Substitutions in an antibody Fv against a tetratricopeptide repeat protein

The target is a tetratricopeptide repeat protein from Enterobacteriaceae, possibly a single domain of it. The site is mostly helical, with adjoining loops, and mixes charged side chains with exposed hydrophobic ones.

Target sequence: CWTKGTRSVMLDTAVKDCTRAIELSEDTSGPLDSRAMVWFRLGRFEDALADLDAVLAAEPGQAASRFLRAVVLQQLRRDAEAASELKIARRITPSV

Starting Fv: VH: EVQLVQSGAEVKKPGESLRISCKGSGYTFTSSMIEWVRQMPGKGLEWMGDIYTDNSETTYSPSFQGHVTISADKSISTAYLQWSSLKASDTAMYYCARLAYEDEQQRNYWGQGTLVTVSS VL: DIVMTQTPLSLPVTPGEPASISCKSSQSLSLSPGQPPFLTWYLQKPGQSPQLLIYWVSKRASGVPDRFSGSGSGTDFTLKISRVEAEDVGVYYCQNLPQDPLTFGQGTKLEIK

A model of the two together, with the target as the first chain:
């Protein structure tokens, strides 16, 4: 569902595919992150935020999800919260 | 193994300039945030500011804004803390630190500290 | 700015007995619902740099003995040492990590009686 989420023409289908992947997965963090990107591209910022909250509750060390959450918060005019997310994300460095 | 090695102790007079350094070593440099922390004699820890070493973006504590300059040379993995004009009240221990997360495990690396003494 | 308030500031303890340190923040340290608060504990042993003990309220850093435990929620946090040993002497700090300026508690000096 990530590939569809990066192409604006297929965003409605991508939401359905990501939702289905969430329903089928024991580890929902990847599909939730992908669906958050699709929500973001659709301008559905509160829906994106809800998915990102779920990702970060389970995996608070996911830098990419934190960067997206910061961007979503900026769109929602919650700039102080976005700044905090960005600073934490910059402290998360993948091995290698 | 990641290590932060700071420059040696300094004895200075008021009005003099000073730059101290913090060199990261270890070939998996996985964090780009370097923090500077002051500890005045017998006192607690005070965050001074930080730098994102990839683009030199800095943030300063309001207490230190305009009093110090934080910089970095990414090519040699070194951060700097600099005063243009020292005051006696700058006498303190200065630490650099990396407050990083790797694989969801927080890993902190602290330099050994640089003692700066400013007196007449 | 988030104010971090520690109590007590001085903590004399008999070896082998428990110790407890309180840290209160002036506002929430969670960035979103369900995330752990970004509350960190350090120990600075005499003559040494600070070292990480606990992060995300309750997670022990690598190499930290299990006699150290952290707990708390909202704005109230506690560090406990179940059985104090001589090597635990030093100053304990709690820290706000997620928001600028990063702030530390005043420190709690743990000493052996």

All structures and substitution effects here are computed, not measured. Numbering is sequential along each chain, with no antibody scheme. Each mutant is built on the template, the best design so far.

At the start, heavy-chain E35, D50 and E57 and light-chain D100 form salt bridges with a basic patch made of target K87, R90 and R91. Light-chain L31 and F38 lie against target I88, while the third heavy-chain loop runs along target R91 to S95.

The first mutant combines heavy-chain M33W and E57W. In terms of predicted binding, it is a step backward from the template. M33 touches target K87, R90 and R91, whereas W33 misses R90. W57 gives up the salt bridge to R90 and rests on target L86 and K87. Both substitutions withdraw from the same arginine, which may cost more than the new aromatic contact returns.

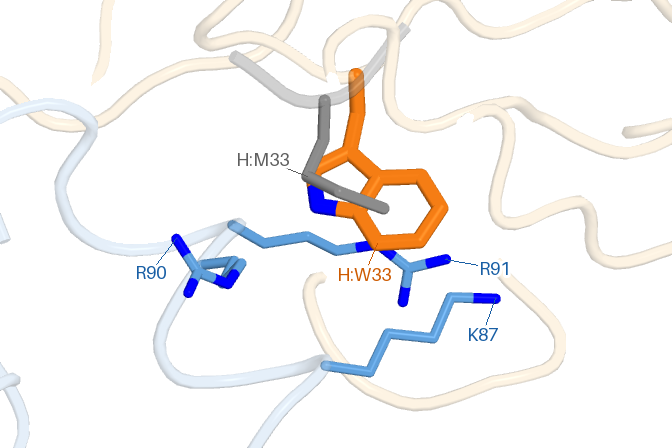
Heavy-chain M33W near target K87, R90 and R91, with the old side chain gray, the new one orange and target residues blue. These views use one predicted model apiece and draw its polar contacts as dashes; the text goes by what most predictions agree on, which may be fewer bonds.

Light-chain L31F, F38I, W56K and L102R come next, and their computed effect is strongly unfavorable for binding. In the template, L31 and F38 share target I88, W56 covers target P60, and L102 grazes target R91. The mutant cannot be placed reliably, so its contacts are unknown. Reshaped hydrophobic packing and a positive charge beside R91 are both possible causes.

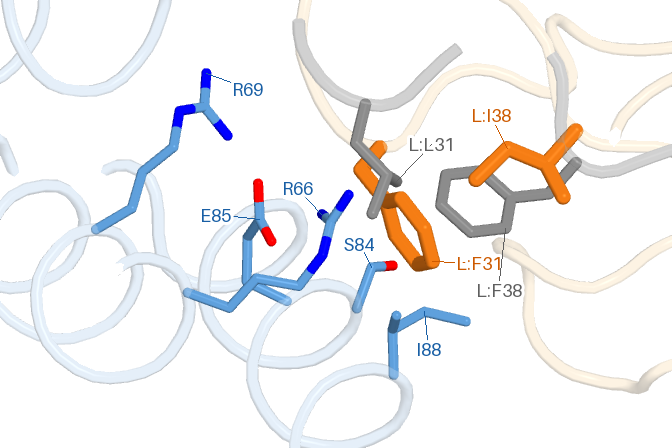
Light-chain L31F and F38I laid onto the template's pose, with target R66, R69, S84, E85 and I88.

After heavy-chain E104G and light-chain K59N, predicted affinity stands above that of the template. E104 sits near the like charge of target E59, and glycine removes that carboxylate without making a contact of its own. Light-chain position 59 has no lasting contact in either form. Elsewhere, heavy-chain Y27 now meets target S95, and heavy-chain R98 hydrogen-bonds to S95 and the backbone of target T93. Relief of repulsion is a reasonable explanation, although neither substitution is tested alone. This mutant becomes the template.

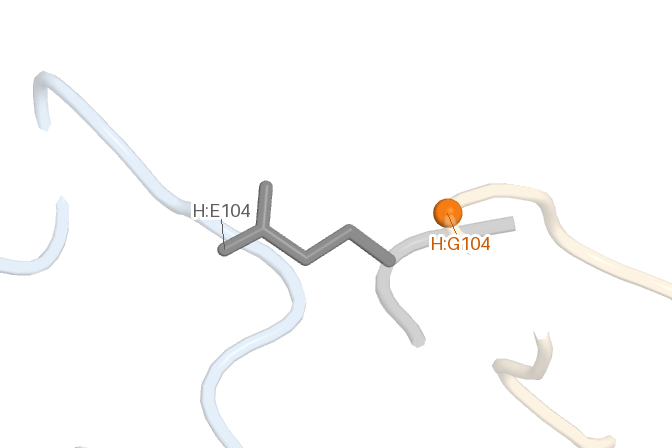
Heavy-chain E104G, with the old binder laid onto the new pose and no target residue near enough to draw.

With heavy-chain D50Y and light-chain L31D, the modelled interface is plausibly less stable. D50 pairs with target K87 and R91, but tyrosine only brushes R91. L31 lies against target E85 and I88, while aspartate just reaches target E81 and S84, bringing a negative charge to an acidic area. The binder shifts, gaining a salt bridge from heavy-chain D54 to target R90 and losing the one from heavy-chain E35 to R91. Either mismatch could be responsible.

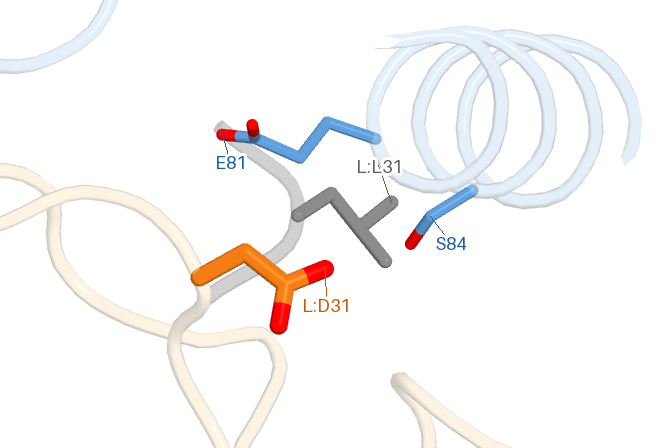
Light-chain L31D with target E81 and S84, the old binder laid onto the new pose.

The next mutant carries heavy-chain E102D and Q106L with light-chain Q35H and F38E. In terms of predicted binding, it improves on the template. Heavy-chain D102 keeps the hydrogen bonds to target S95 and leans on that residue instead of P94, while L106 reaches target I92 where glutamine had no stable partner. Light-chain H35 stays on target L56 and trades a hydrogen bond to target R66 for contact with R69. Light-chain E38 turns plain contact with R66 into a salt bridge and still touches target I88.

Light-chain S32 also gains a hydrogen bond to target D53, and heavy-chain R98 loses its bond to target T93. Added hydrophobic cover and charge pairing may both help, but the credit belongs to the group. All four substitutions enter the template.

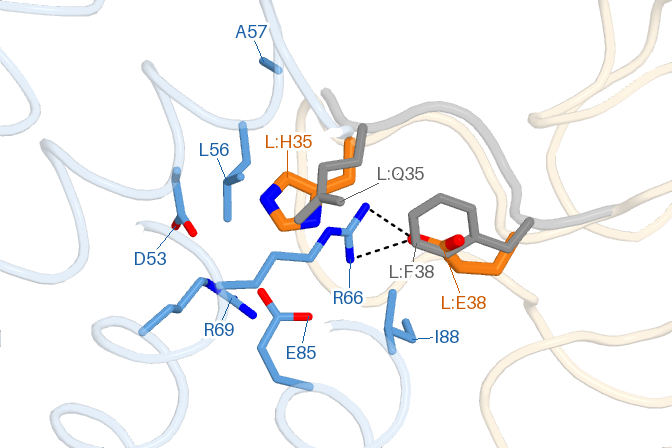
Light-chain Q35H and F38E with target D53, L56, A57, R66, R69, E85 and I88.

For heavy-chain E35M and L99P with light-chain S32K and D100E, the predicted effect on binding is very unfavorable. M35 loses the salt bridge to target R91, and E100 pairs only with target K87 where aspartate held both. Proline keeps leucine's contact with R91, and K32 replaces a hydrogen bond to target D53 with a salt bridge. That new pair apparently cannot offset R91 losing acidic partners, though proline may also strain its loop.

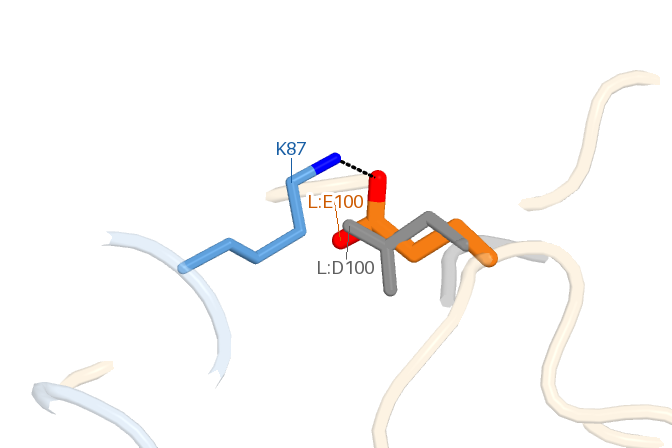
Light-chain D100E with target K87, the old binder laid onto the new pose.

After heavy-chain Y109G and light-chain G34H, computed affinity falls far below the template's. Y109 only skims target S95, and glycine loses even that. Light-chain position 34 goes from grazing target A57 to resting on D53. Farther away, heavy-chain Y27 and T28 release S95, and heavy-chain M33 releases target R90. The direct contacts hardly explain so large a drop, and the original residues may instead support their loops' shapes.

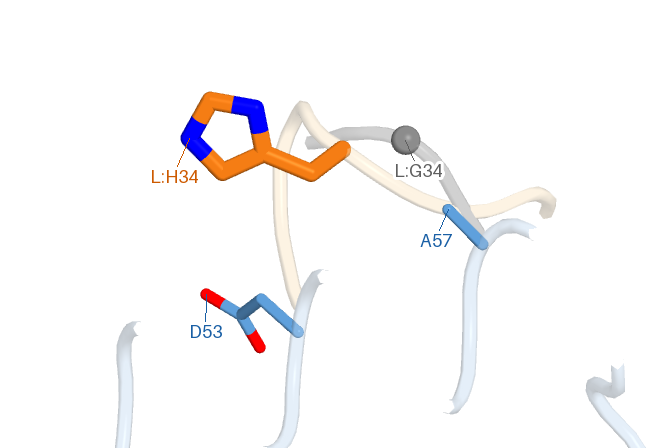
Light-chain G34H with target D53 and A57.

Heavy-chain S31Q and light-chain D100G give a modelled interface that is plausibly much less stable. Q31 loses only a marginal contact with target T93, whereas G100 gives up salt bridges to target K87 and R91. Heavy-chain Y101 and D102 also lose hydrogen bonds to the target backbone at I92 and S95. The missing aspartate seems the likelier cause, since the mutant with glutamate there also fares poorly.

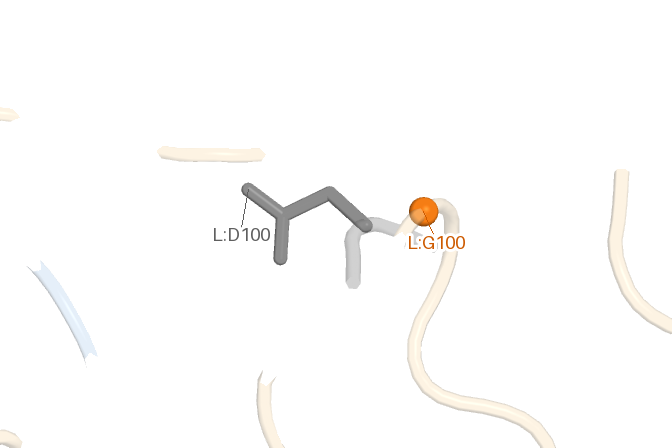
Light-chain D100G, with the old binder laid onto the new pose and no target residue near enough to draw.

Heavy-chain M33Q is paired with light-chain W56N. In terms of expected binding, this is a large step backward. Glutamine keeps methionine's contact with target R90 but not R91, and asparagine leaves target P60 and G61, which tryptophan covers. Heavy-chain L99 also comes off R91. Both substitutions put polar amides in place of nonpolar surface, which probably suits a proline ring and an arginine's carbon stem less well.

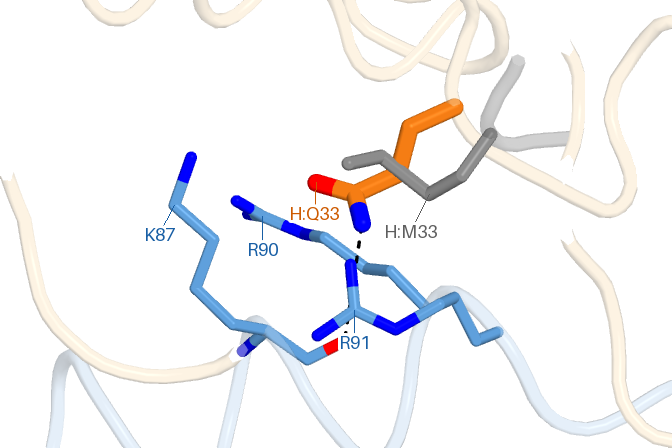
Heavy-chain M33Q with target K87, R90 and R91.

Heavy-chain N55G with light-chain P98Q is predicted to be unfavorable for binding. Glycine drops a faint contact with target R90, and glutamine, like proline, only skirts target S84 and I88. These local changes explain little. Heavy-chain D50 does lose its salt bridge to target R91, so the cost may be indirect.

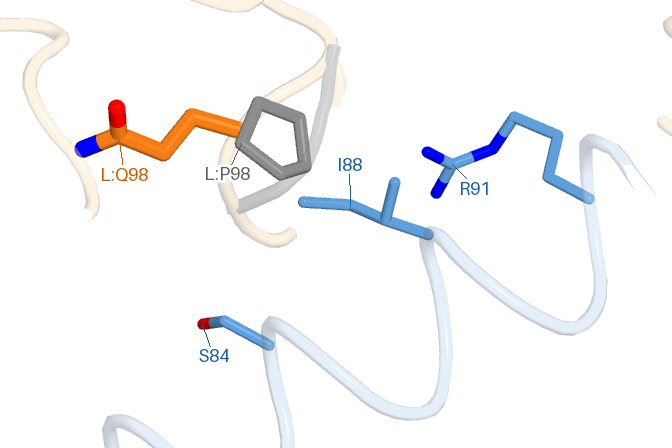
Light-chain P98Q with target S84, I88 and R91.

After light-chain G34W and W56V, predicted affinity stands far below that of the template. Beforehand, G34 just reaches target A57, and W56 lies over target P60 and G61. No dependable arrangement emerges for the mutant, so contacts cannot be compared. The result fits the earlier mutants at both positions, suggesting that 34 has little tolerance for a large side chain and that 56 benefits from a broad ring.

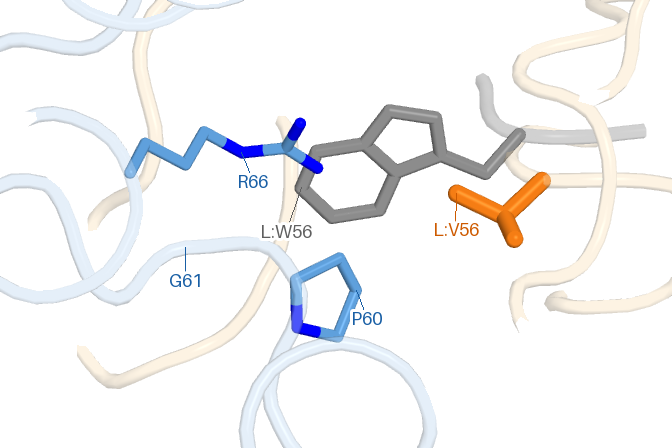
Light-chain W56V with target P60, G61 and R66.

With light-chain E38F and P98L, the modelled interface is plausibly as stable as before. The restored phenylalanine touches target R66 and I88 without a salt bridge, and leucine stays at the margin of target S84 and I88, as proline does. Light-chain H35 gains contacts with target D53 and A57, while heavy-chain L106 leaves target I92 and light-chain S32 leaves D53. The bridge to R66 thus looks dispensable here, although gains and losses may cancel. The template is unchanged.

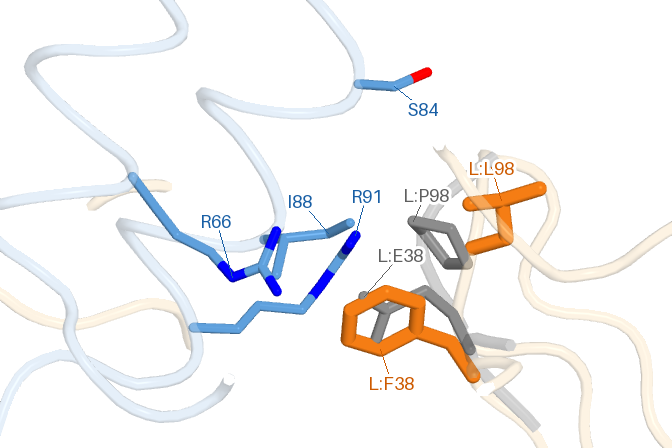
Light-chain E38F and P98L with target R66, S84, I88 and R91.

Light-chain S32W and L102E follow. For predicted binding, they are a major step back from the template. Tryptophan exchanges serine's hydrogen bond to target D53 for broad contact with D53, L56, R66 and R69. Glutamate replaces leucine's packing against target R91 with salt bridges to K87 and R91. However, heavy-chain D50 loses R91, and heavy-chain Y27 and T28 lose target S95. Contacts that look attractive locally may be displacing more useful ones.

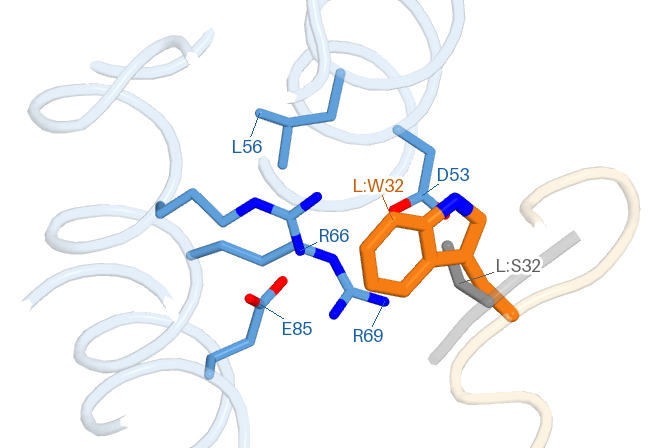
Light-chain S32W with target D53, L56, R66, R69 and E85.

Heavy-chain D50A is combined with light-chain P98Q, D100S and L102A, and the computed effect on binding is strongly unfavorable. The salt bridges from both aspartates to target K87 and R91 disappear, as does leucine's contact with R91. The binder takes a different pose, in which Q98 hydrogen-bonds to target S84, a residue proline only brushes. This appears a poor exchange for the hold on the basic patch.

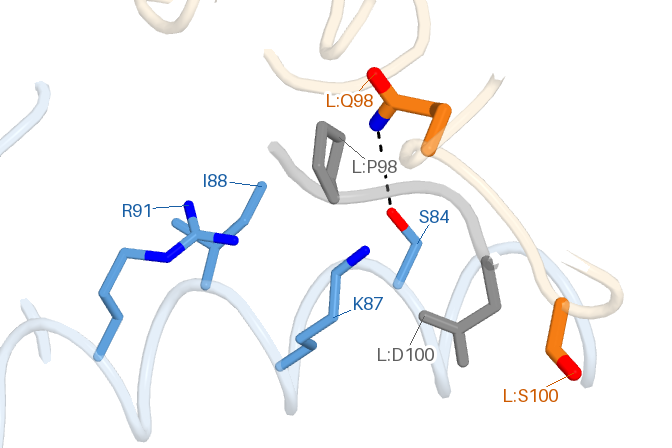
Light-chain P98Q and D100S with target S84, K87, I88 and R91.

After light-chain S32G and P98A, expected affinity stands above the template's. Glycine gives up the hydrogen bond to target D53 and only grazes D53 and R69, but light-chain H35 now rests against D53 and hydrogen-bonds to it. Alanine remains as peripheral to target S84 and I88 as proline. Smaller residues may let the loops settle more comfortably, though their separate contributions are unknown. Both are kept.

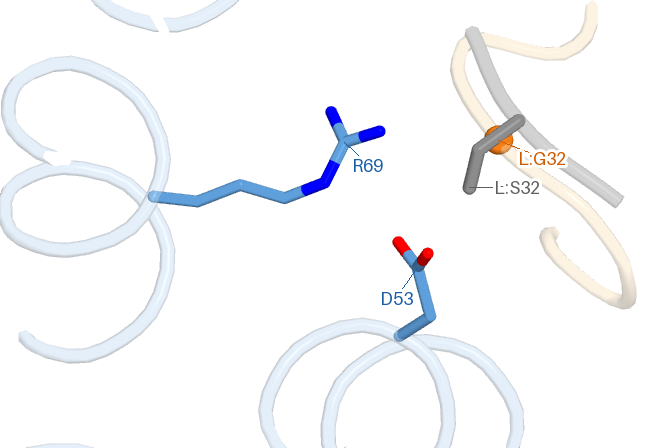
Light-chain S32G with target D53 and R69.

This mutant is the best design overall, with a confidently modelled interface and predicted binding far better than at the start. It carries heavy-chain E102D, E104G and Q106L and light-chain S32G, Q35H, F38E, K59N and P98A.

Final Fv: VH: EVQLVQSGAEVKKPGESLRISCKGSGYTFTSSMIEWVRQMPGKGLEWMGDIYTDNSETTYSPSFQGHVTISADKSISTAYLQWSSLKASDTAMYYCARLAYDDGQLRNYWGQGTLVTVSS VL: DIVMTQTPLSLPVTPGEPASISCKSSQSLSLGPGHPPELTWYLQKPGQSPQLLIYWVSNRASGVPDRFSGSGSGTDFTLKISRVEAEDVGVYYCQNLAQDPLTFGQGTKLEIK

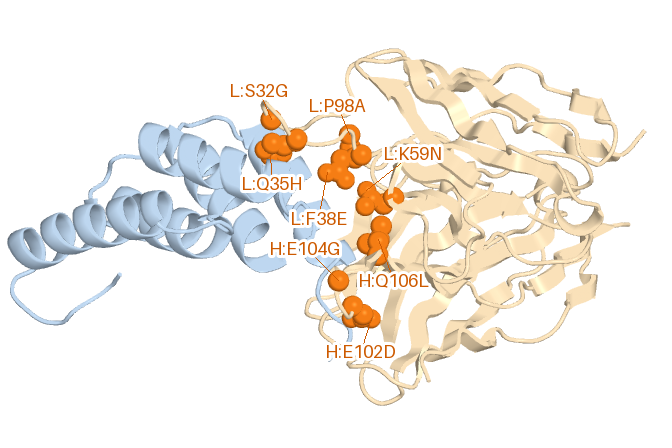
The final complex, with the target pale blue, the binder pale orange and side chains that differ from the start as orange spheres.

Because every mutant changes several positions, preferences for single residues remain inferences. The predictions most consistently favor a particular arrangement of acids around target K87, R90 and R91: heavy-chain E35, D50 and E57 and light-chain D100. Nonpolar heavy-chain M33 and L99 and light-chain L102 pack beside them. Every mutant that loses an existing salt bridge to R91 is predicted to bind less well, even when it supplies another.

Around that patch, the predictions favor light-chain leucine 31 against target I88, light-chain tryptophan 56 over target P60 and G61, and heavy-chain Y101 and L106 on target I92. They also favor hydrogen bonds from heavy-chain T28, R98 and D102 to target S95, and light-chain H35 beside target D53. Glycine suits light-chain positions 32 and 34 and alanine suits 98, while 38 appears to accept glutamate or phenylalanine.

The predictions argue against acids near target E59 or E81, bulky residues at light-chain positions 32 and 34, and polar replacements for the established hydrophobic contacts. Above all, they disfavor new contacts that come at the expense of the salt bridges around target R91.